# Reading an Antibody Interface on Holo-ACP Synthase

## The target and its site

The target is holo-ACP synthase from an unclassified Spiroplasma; the sequence shown may be one domain of it. This enzyme family attaches the phosphopantetheine arm to acyl carrier protein.

Target sequence: MNITNSKKMAVGVDIVENKRVKLRDRFIKRILSNNELNIFLMLLTKKRKIEFLAGRWACKEAIYKVVSKNFEFANIDIGYDENGTPIVQTKGLEAISVSISHEKKYTIAIAIL

The binder is an antibody Fv, with a heavy chain (HC) and a light chain (LC). Residues are numbered sequentially along each chain as shown, not by an antibody numbering scheme.

Starting binder: VH: QVQLVQSGAEVKKPGSSVKVSCKASGGKVRLLLISWVRQAPGQGLEWMGWIVRMFGAENYAQKFQGRVIITADESSNTAYMELNSLKSEDTAVYYCAKTPSFYQTSDSSDYRFVFDIWGQGTMVTVSS VL: DIVLTQTPLSLPVSLGDQASISCRSSQSLSFGGFSNQLHWYLQKPGQSPKLLIYKVSDRFSGVPDRFSGSGSGTDFTLKISRVEAEDLGVYFCSQPTIQPTITFGAGTKLELK

Structure prediction before any mutation:
């Protein structure tokens, strides 16, 4: 019993170069859930739109590395808790913890299960 | 449940400014999208702008750009709408309204900018 | 801006009548492959507007099933199967844009003959 309580955590990491992010409708629809699209539309500058989309892209790539099943990125919903911290809201994936960090040229995300 | 309570009626002279408050309870104003909508006597609804403090984002209807300032204060949990250079045509009831919260939602819905809770309205009268 | 045109502007009824209110958009509301975002509000005399129907056809909590919404693209309809006294007032349609600005129809006043 106690050996199974030392469960090894699954970790995924991904990095996205911000300039690779395209603000085209087809790409946006591939990456963002409907809730995330609502947030994206509130971001009024191109720079902030690119950063958000890069963050969600990197985050969903990181999630893909910690789960053993295929999914479409648009079906994963990353929202916020009451402190403004990103959380996975997709049913069945709520146990995944995520973090996203931005630099000038790059965006990195981590997912832990 | 979130409630929005607005400041009281005001009478103003042309050329002056008005600042209407909208105090939130049952939710944090930082996490809400708050819109301002006005209604002149016997007329329809006219959207003025919105704010989301959490994202540092705001947007204004073109008609009001340069005359309206929408803000939110986290310490008092209150949103404000300030309308400058008042004219008699600005006589109206001013409403604040919120969209459903996107924080801690259990449902990933595709509805956008629906106003589910409205304040009681604030009558602003502009007369000489 | 997207213009919403409501017809009729005044709709006199007797209690128990069926009522039908039209909202026409100057542009399709299904552009970009996103869901139609057309909402209906009721403003009773002396009150703030209240949400009635969102996303064309979804009734808000507590709204009776005698209210129904339909439509797509540019043409939308609100129907009341049997008008009651509490249904009297002004009905507004509303929509966001992709760059979220909101517009309202001019209103349809539902009133007794």
């Amino acid at each position: 019993m106690n050996i199974t309580n030392s469960k090894k955590m699954a970790v995924g990491v991904d990095i996205v170069e911000n300039k690779r992010v395209k603000l085209r409708d087809r790409f946006i629809k591939r990456i963002l859930s409907n809730n995330e699209l609502n947030i994206f539309l509130m971001l009024l500058t191109k720079k902030r739109k690119i950063e958000f989309l890069a963050g969600r892209w990197a985050c969903k790539e990181a999630i893909y590395k910690v789960v053993s099943k295929n999914f479409e990125f648009a079906n994963i919903d990353i929202g916020y808790d009451e402190n403004g911290t990103p959380i996975v809201q997709t049913k069945g994936l709520e146990a995944i913890s995520v973090s996203i960090s931005h630099e000038k040229k790059y965006t990195i995300a981590i997912a832990i299960l | 449940q979130v409630q929005l309570v607005q400041s009281g009626a005001e009478v103003k002279k042309p050329g002056s400014s008005v600042k209407v408050s909208c105090k939130a309870s049952g939710g944090k104003v930082r996490l809400l999208l708050i819109s301002w909508v006005r209604q002149a006597p016997g007329q329809g609804l006219e959207w003025m702008g919105w704010i989301v403090r959490m994202f540092g984002a705001e947007n204004y209807a073109q008609k009001f750009q340069g005359r309206v300032i929408i803000t939110a204060d986290e310490s008092s949990n209150t949103a404000y709408m300030e309308l400058n250079s008042l004219k008699s045509e600005d006589t109206a009831v001013y409403y604040c309204a919120k969209t459903p919260s996107f924080y801690q939602t259990s449902d990933s819905s595709d509805y956008r900018f629906v106003f589910d809770i409205w304040g009681q309205g604030t009558m602003v009268t502009v007369s000489s | 801006d997207i213009v919403l045109t409501q017809t009729p502007l005044s709709l006199p009824v007797s209690l128990g009548d069926q009522a039908s209110i039209s909202c026409r958009s100057s542009q399709s509301l299904s552009f970009g492959g996103f869901s139609n975002q057309l909402h209906w509000y009721l403003q009773k005399p002396g009150q703030s507007p209240k949400l009635l129907i969102y996303k064309v056809s979804d009734r808000f909590s507590g709204v009776p099933d005698r209210f129904s919404g339909s439509g797509s693209g540019t043409d939308f309809t609100l129907k009341i199967s049997r008008v009651e006294a509490e249904d009297l007032g002004v009905y507004f349609c509303s929509q966001p844009t992709i760059q979220p600005t909101i517009t309202f129809g001019a209103g349809t006043k539902l009133e007794l003959k």

The structures and the binding outcomes in these notes are all computed, not measured, so experiments could disagree with them.

The modelled site has two characters. One is apolar: target Leu37, Ile39, Leu41, Met42, Leu43 and Leu44, on a helix and the loop after it. The other is more polar: Asn34, Asn35 and Asn38 on the helix side, and Tyr80, Asp81, Glu82 and Gln89 around the strands. In the starting model the heavy chain makes most of the contacts. HC Leu33, Trp50, Phe55, Phe102 and Phe113 all meet Met42, while LC Phe34 and Pro100 add contacts at the edge.

Each trial below is compared with the baseline, the best design so far. At each one, try to guess the outcome before reading on.

## Trial 1: HC Leu31His

The substitution is HC Leu31His, in CDR-H1. In the baseline, Leu31 packs against target Glu82.

The effect of Leu31His on binding is predicted to be negative, and the baseline stays as it was. The model does not place His31 clearly enough for its contacts to be read. A likely reason is that histidine is more polar than leucine and gives up some of its apolar surface.

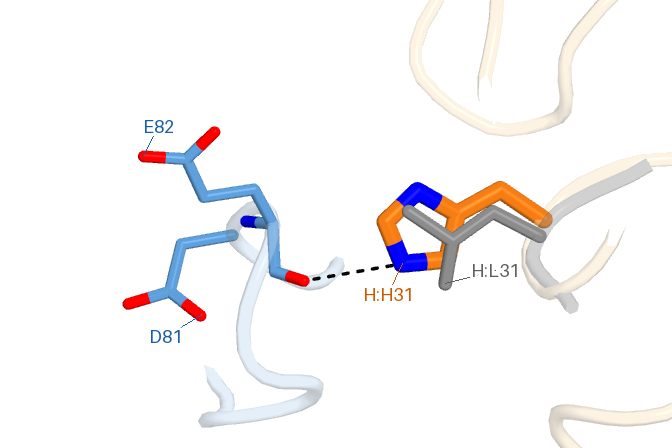
Close-up of HC Leu31His near target Asp81 and Glu82, with the old side chain in gray, the new one in orange and the target residues in blue. Only one of the repeated predictions is pictured each time, with dashes for its possible hydrogen bonds; the discussion ignores those that don't recur across predictions.

## Trial 2: HC Leu33Trp + HC Phe113Ile

This trial joins HC Leu33Trp, in CDR-H1, with HC Phe113Ile, in CDR-H3. Both original residues pack on target Met42.

If the pair is introduced, the predicted verdict for binding is a large impairment, so the baseline is kept. Neither new side chain has a clear position in the model. Both substitutions change side-chain size at an apolar contact, one upward and one downward, and a poorer fit around Met42 is a plausible cause. The trial cannot say which of the two matters more.

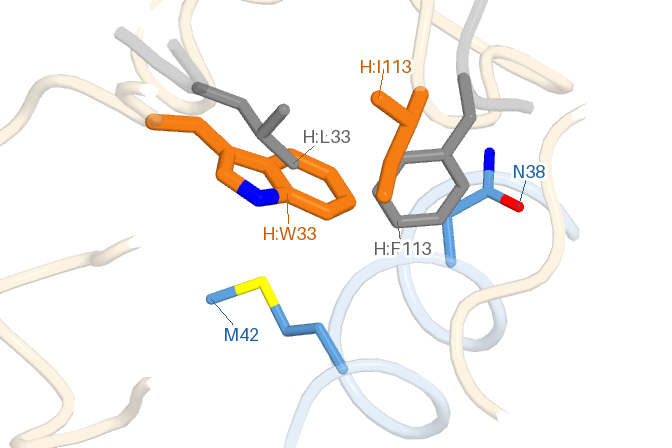
Close-up of HC Leu33Trp and HC Phe113Ile, with target Asn38 and Met42.

## Trial 3: HC Gln104Arg + HC Asp107Ser

Both substitutions, HC Gln104Arg and HC Asp107Ser, fall in CDR-H3. Gln104 shares a backbone-to-backbone hydrogen bond with target Tyr80. Asp107 has no steady contact with the target.

With both in place, predicted binding rises, and this design becomes the baseline. Arg104 keeps the link to Tyr80, packs on target Ile87 and gains a hydrogen bond from its backbone to Gln89. Ser107 still has no steady contact. Arginine's longer side chain probably helps it reach Ile87, but the two substitutions arrive together and the share of each stays open.

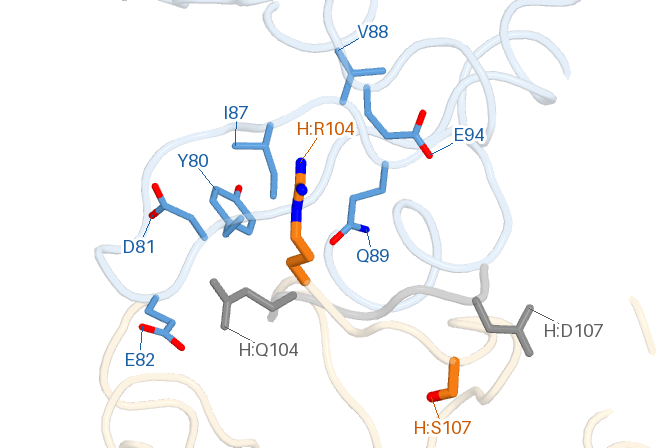
Close-up of HC Gln104Arg and HC Asp107Ser, with target Tyr80, Asp81, Glu82, Ile87, Val88, Gln89 and Glu94.

## Trial 4: HC Arg104Ser + HC Arg112Thr

Here HC Arg104Ser is combined with HC Arg112Thr, also in CDR-H3. Arg104 has the contacts just described with target Tyr80, Ile87 and Gln89. Arg112 packs on target Asn38.

The effect of this pair on binding is predicted to be strongly negative, and the baseline does not change. Ser104 keeps the backbone link to Tyr80 and still meets Gln89, but loses Ile87. Thr112 has only slight contact with Asn38. Nearby, HC Tyr111 gains packing on Asn35 and Asn38, while HC Phe113 loses Leu41 and LC Gly33 loses its backbone hydrogen bond to Lys29. Both new side chains are shorter and uncharged, so lost reach is a reasonable inference, though not one that can be assigned to either position.

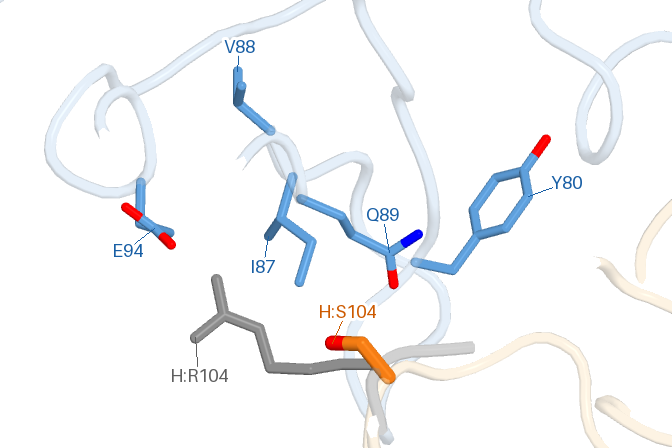
Close-up of HC Arg104Ser, with target Tyr80, Ile87, Val88, Gln89 and Glu94.

## Trial 5: HC Ala57Ser + LC Gly32Leu

The substitutions are HC Ala57Ser, in CDR-H2, and LC Gly32Leu, in CDR-L1. Ala57 has only marginal contact with target Met42, and Gly32 only marginal contact with Asp25.

If both are introduced, the predicted verdict for binding is improvement, and the pair is carried forward. The Ser57 side chain hydrogen-bonds to the backbone of Met42, and the residue also packs on Leu44. Leu32 packs on Asp25. Around it the light chain rearranges: Phe31 gains Leu37, Phe34 trades Lys29 for Asn34, and Gly33 loses its backbone hydrogen bond to Lys29. Each substitution adds something its predecessor lacks, a hydroxyl in one case and a side chain in the other, but this trial does not separate them.

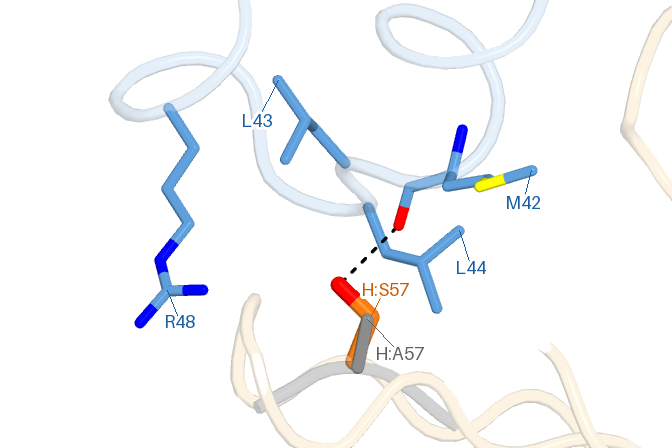
Close-up of HC Ala57Ser, with target Met42, Leu43, Leu44 and Arg48.

## Trial 6: LC Ser35Asp

A single substitution, LC Ser35Asp, is made in CDR-L1. Ser35 has no steady contact with the target.

With Ser35Asp in place, predicted binding rises, and the design becomes the baseline. Asp35 does not touch the target steadily either. The changes lie elsewhere: HC Arg104 now packs on target Glu82, and HC Ser107 and Ser109 each gain a backbone hydrogen bond to Asn35. In exchange, LC Phe31 loses Leu37, and LC Phe34 loses Asn34 and Leu37. The contacts do not show how a change at position 35 would produce this gain.

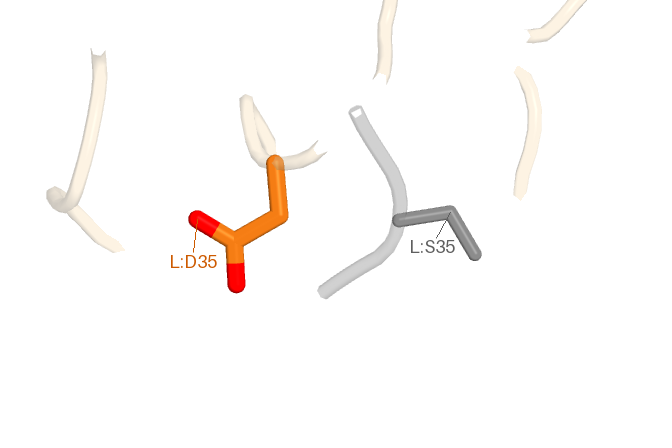
Close-up of LC Ser35Asp, with the old binder laid onto the new pose and no target residue close enough to be drawn.

## Trial 7: LC Gln99Arg

The substitution is LC Gln99Arg, in CDR-L3. Gln99 lies at the margin, with only slight contact to target Leu44.

The effect of Gln99Arg on binding is predicted to be neutral, and the baseline is retained. Arg99 has the same slight contact with Leu44. Added length and positive charge appear to find no new partner here.

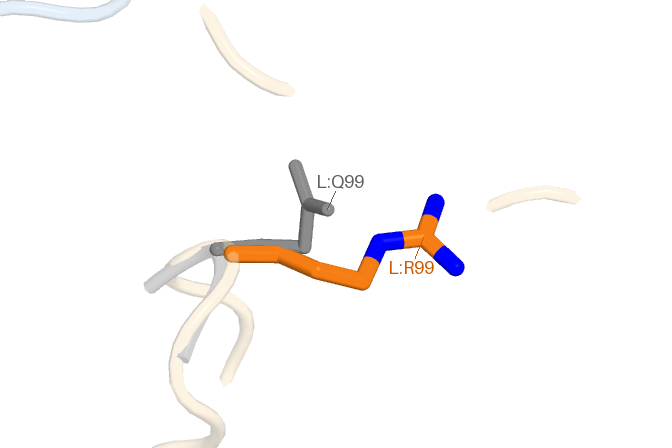
Close-up of LC Gln99Arg, with no target residue close enough to be drawn.

## Trial 8: HC Tyr103Val + HC Arg112Thr

Two CDR-H3 substitutions come together, HC Tyr103Val and HC Arg112Thr. Tyr103 packs on target Tyr80 and Glu82. Arg112 is now well engaged: it hydrogen-bonds to Asn38 and to the backbone of Asn34, and packs on Leu37 and Asn38.

If the pair is introduced, the predicted verdict for binding is a large impairment, and the baseline stands. Val103 packs on Asp81 and Glu82 but loses Tyr80, and Thr112 keeps only a slight touch on Asn38. HC Tyr111 and LC Phe34 pick up some contacts, while HC Val52 loses Met42, Ser57 loses Leu44 and Arg104 loses its backbone link to Tyr80. Valine lacks tyrosine's aromatic ring and threonine lacks arginine's charge and length; either loss, or both, could contribute.

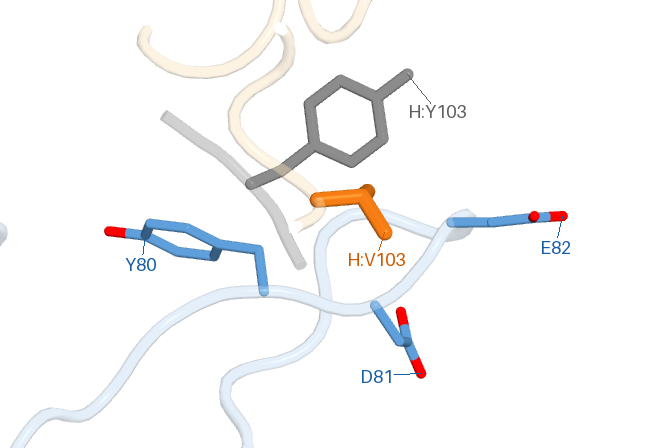
Close-up of HC Tyr103Val, with target Tyr80, Asp81 and Glu82.

## Trial 9: HC Phe55Tyr + HC Ser57Gly

In CDR-H2, HC Phe55Tyr is paired with HC Ser57Gly. Phe55 packs on target Ile39, Met42, Leu43 and Tyr80, and its backbone hydrogen-bonds to Arg48. Ser57 has the contacts with Met42 and Leu44 gained in Trial 5.

With both in place, predicted binding falls sharply, and the baseline is unchanged. Tyr55 keeps most of its contacts but loses Leu43. Gly57 retains only a light touch on Met42. Nearby, HC Trp50 loses Leu44, Met54 loses Gly84, and Lys28 swaps a hydrogen bond to the backbone of Glu82 for a salt bridge with that residue. Glycine has no side chain to replace serine's hydrogen bond, and tyrosine brings a polar hydroxyl to a largely apolar patch. The two effects remain entangled.

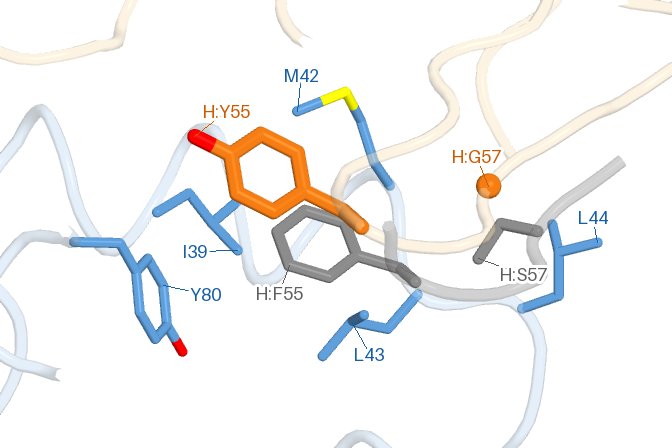
Close-up of HC Phe55Tyr and HC Ser57Gly, with target Ile39, Met42, Leu43, Leu44 and Tyr80.

## Trial 10: HC Leu31Thr + HC Ser109Ala

HC Leu31Thr, in CDR-H1, is combined with HC Ser109Ala, in CDR-H3. Leu31 packs on target Glu82. Ser109 hydrogen-bonds to Asn38 and, through its backbone, to Asn35.

The effect of the pair on binding is predicted to be negative, and the baseline is kept. Thr31 has no steady contact. Ala109 packs on Asn35, and its backbone hydrogen-bonds to Asn38 instead. HC Arg112 gains a hydrogen bond to Asn34, but Lys28, Met54 and Arg104 lose contacts with Glu82, Gly84 and Tyr80 respectively. Threonine offers less apolar surface than leucine, which may be part of the cause; the effect of Ser109Ala cannot be isolated.

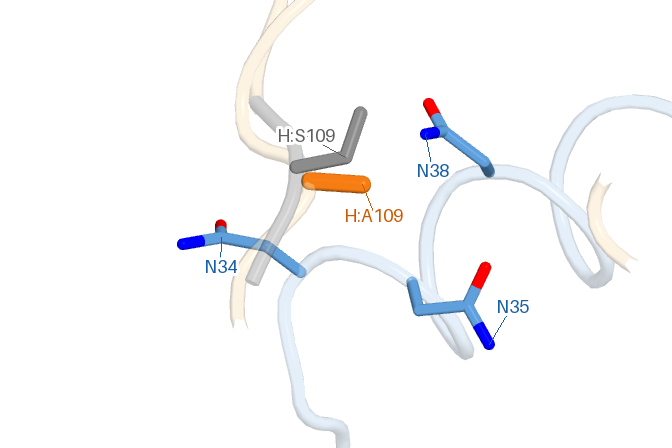
Close-up of HC Ser109Ala, with target Asn34, Asn35 and Asn38.

## Trial 11: LC Leu32Met

The substitution is LC Leu32Met, in CDR-L1. Leu32 now packs on target Asp25, Ile28, Lys29 and Leu37.

If Leu32Met is introduced, the predicted verdict for binding is no change, and the baseline stays. Met32 packs on the same four residues, although HC Arg104 loses Ile87. Leucine and methionine are both apolar and similar in size, which probably explains why they are interchangeable here.

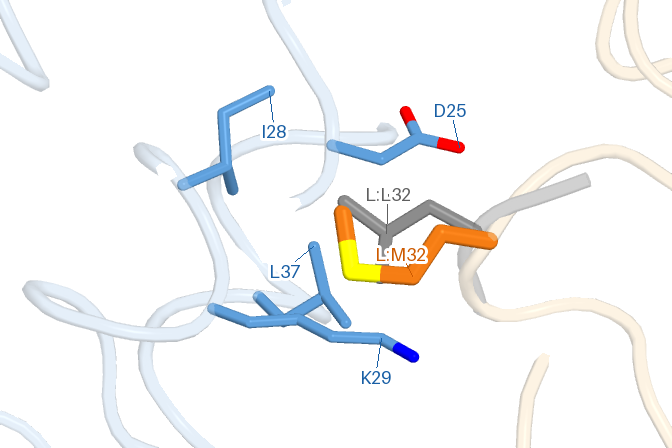
Close-up of LC Leu32Met, with target Asp25, Ile28, Lys29 and Leu37.

## Trial 12: HC Ser57Ala

HC Ser57Ala is tried alone, returning position 57 to its starting residue. Ser57 hydrogen-bonds through its side chain to the backbone of target Met42 and packs on Leu44.

With Ser57Ala in place, predicted binding falls, and the baseline keeps its serine. Ala57 only grazes Met42, and HC Val52 loses its packing there too. Alanine has no hydroxyl, so the missing hydrogen bond is the likely cause. Because this substitution stands alone, it supports a real share for Ser57 in the predicted gain of Trial 5.

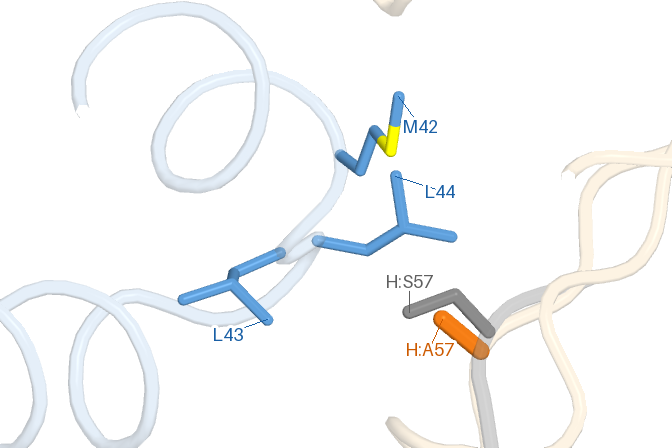
Close-up of HC Ser57Ala, with target Met42, Leu43 and Leu44.

## Trial 13: HC Leu33Asn + HC Phe102Gln

HC Leu33Asn, in CDR-H1, is joined with HC Phe102Gln, in CDR-H3. Leu33 packs on target Met42, and Phe102 packs on Ile39 and Met42.

The effect of the pair on binding is predicted to be strongly negative, and the baseline is unchanged. Neither new residue is placed clearly. Both substitutions put a polar amide where an apolar side chain faced apolar residues, a probable mismatch, though the damage cannot be divided between them.

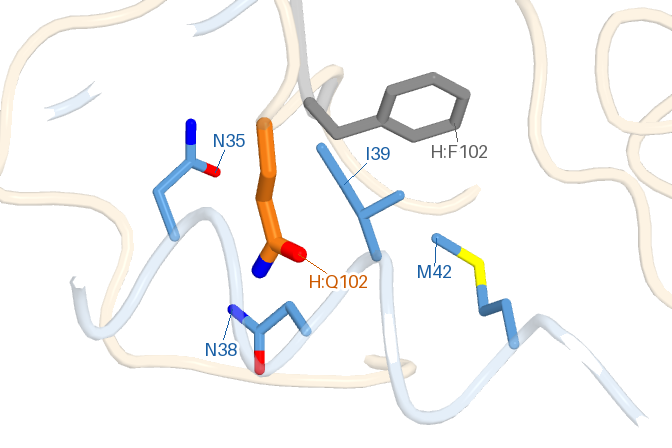
Close-up of HC Phe102Gln, with target Asn35, Asn38, Ile39 and Met42.

## Trial 14: HC Ser108Ile

The substitution is HC Ser108Ile, in CDR-H3. Ser108 hydrogen-bonds to target Asn34.

If Ser108Ile is introduced, the predicted verdict for binding is impairment, and the baseline remains. Ile108 has only slight contact with Asn35. HC Ser107 and Ser109 lose their backbone hydrogen bonds to Asn35, and Arg104 loses its own to Gln89. Isoleucine's apolar side chain cannot hydrogen-bond, so it suits this asparagine-rich edge poorly.

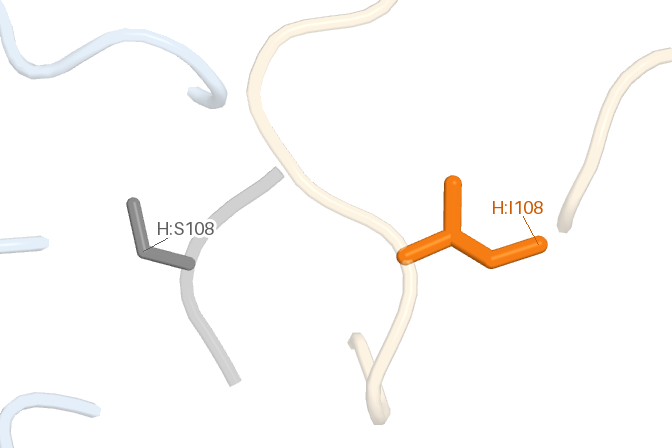
Close-up of HC Ser108Ile, with the old binder laid onto the new pose and no target residue close enough to be drawn.

## The overall best design

The best design is the one reached in Trial 6. It carries HC Ala57Ser, HC Gln104Arg, HC Asp107Ser, LC Gly32Leu and LC Ser35Asp, and its predicted binding is far better than that of the starting binder.

Final binder: VH: QVQLVQSGAEVKKPGSSVKVSCKASGGKVRLLLISWVRQAPGQGLEWMGWIVRMFGSENYAQKFQGRVIITADESSNTAYMELNSLKSEDTAVYYCAKTPSFYRTSSSSDYRFVFDIWGQGTMVTVSS VL: DIVLTQTPLSLPVSLGDQASISCRSSQSLSFLGFDNQLHWYLQKPGQSPKLLIYKVSDRFSGVPDRFSGSGSGTDFTLKISRVEAEDLGVYFCSQPTIQPTITFGAGTKLELK

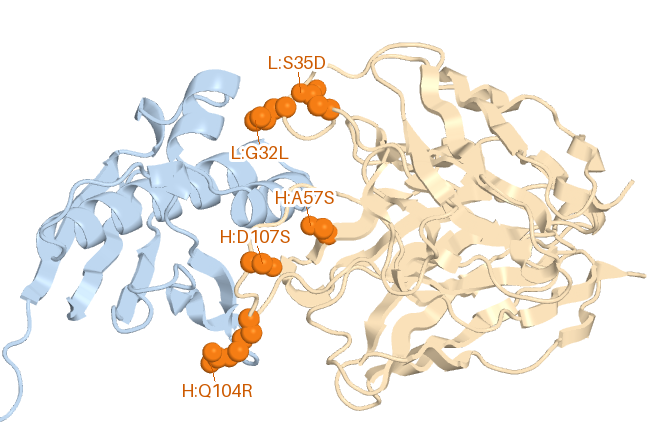
The whole final complex, with the target in pale blue, the binder in pale orange and the side chains that differ from the start as orange spheres.

## What this target wants from a binder

Around target Met42, the predictions favor apolar side chains: HC Leu33, Phe55, Phe102 and Phe113. Every substitution tried at these positions comes with a large predicted loss, but always in a pair, so no single position is proven critical. Polar replacements and changes of size are both best avoided there.

At HC 57, the predictions favor serine, which reaches the backbone of Met42. Alanine alone is predicted to be worse, and glycine fares badly in a pair.

Facing target Glu82, HC Leu31 is preferred to histidine, and threonine does no better in a pair. HC Arg104 and Arg112 look valuable for their reach, toward Ile87 and Glu82 in one case and Asn34 and Asn38 in the other. The evidence for both comes only from paired substitutions.

Toward Asn34 and Asn35, the predictions favor a small polar residue at HC 108 and count against a bulky apolar one. On the light chain, position 32 accepts leucine or methionine equally, position 99 seems indifferent to arginine, and aspartate at 35 is favored for reasons the contacts leave unexplained.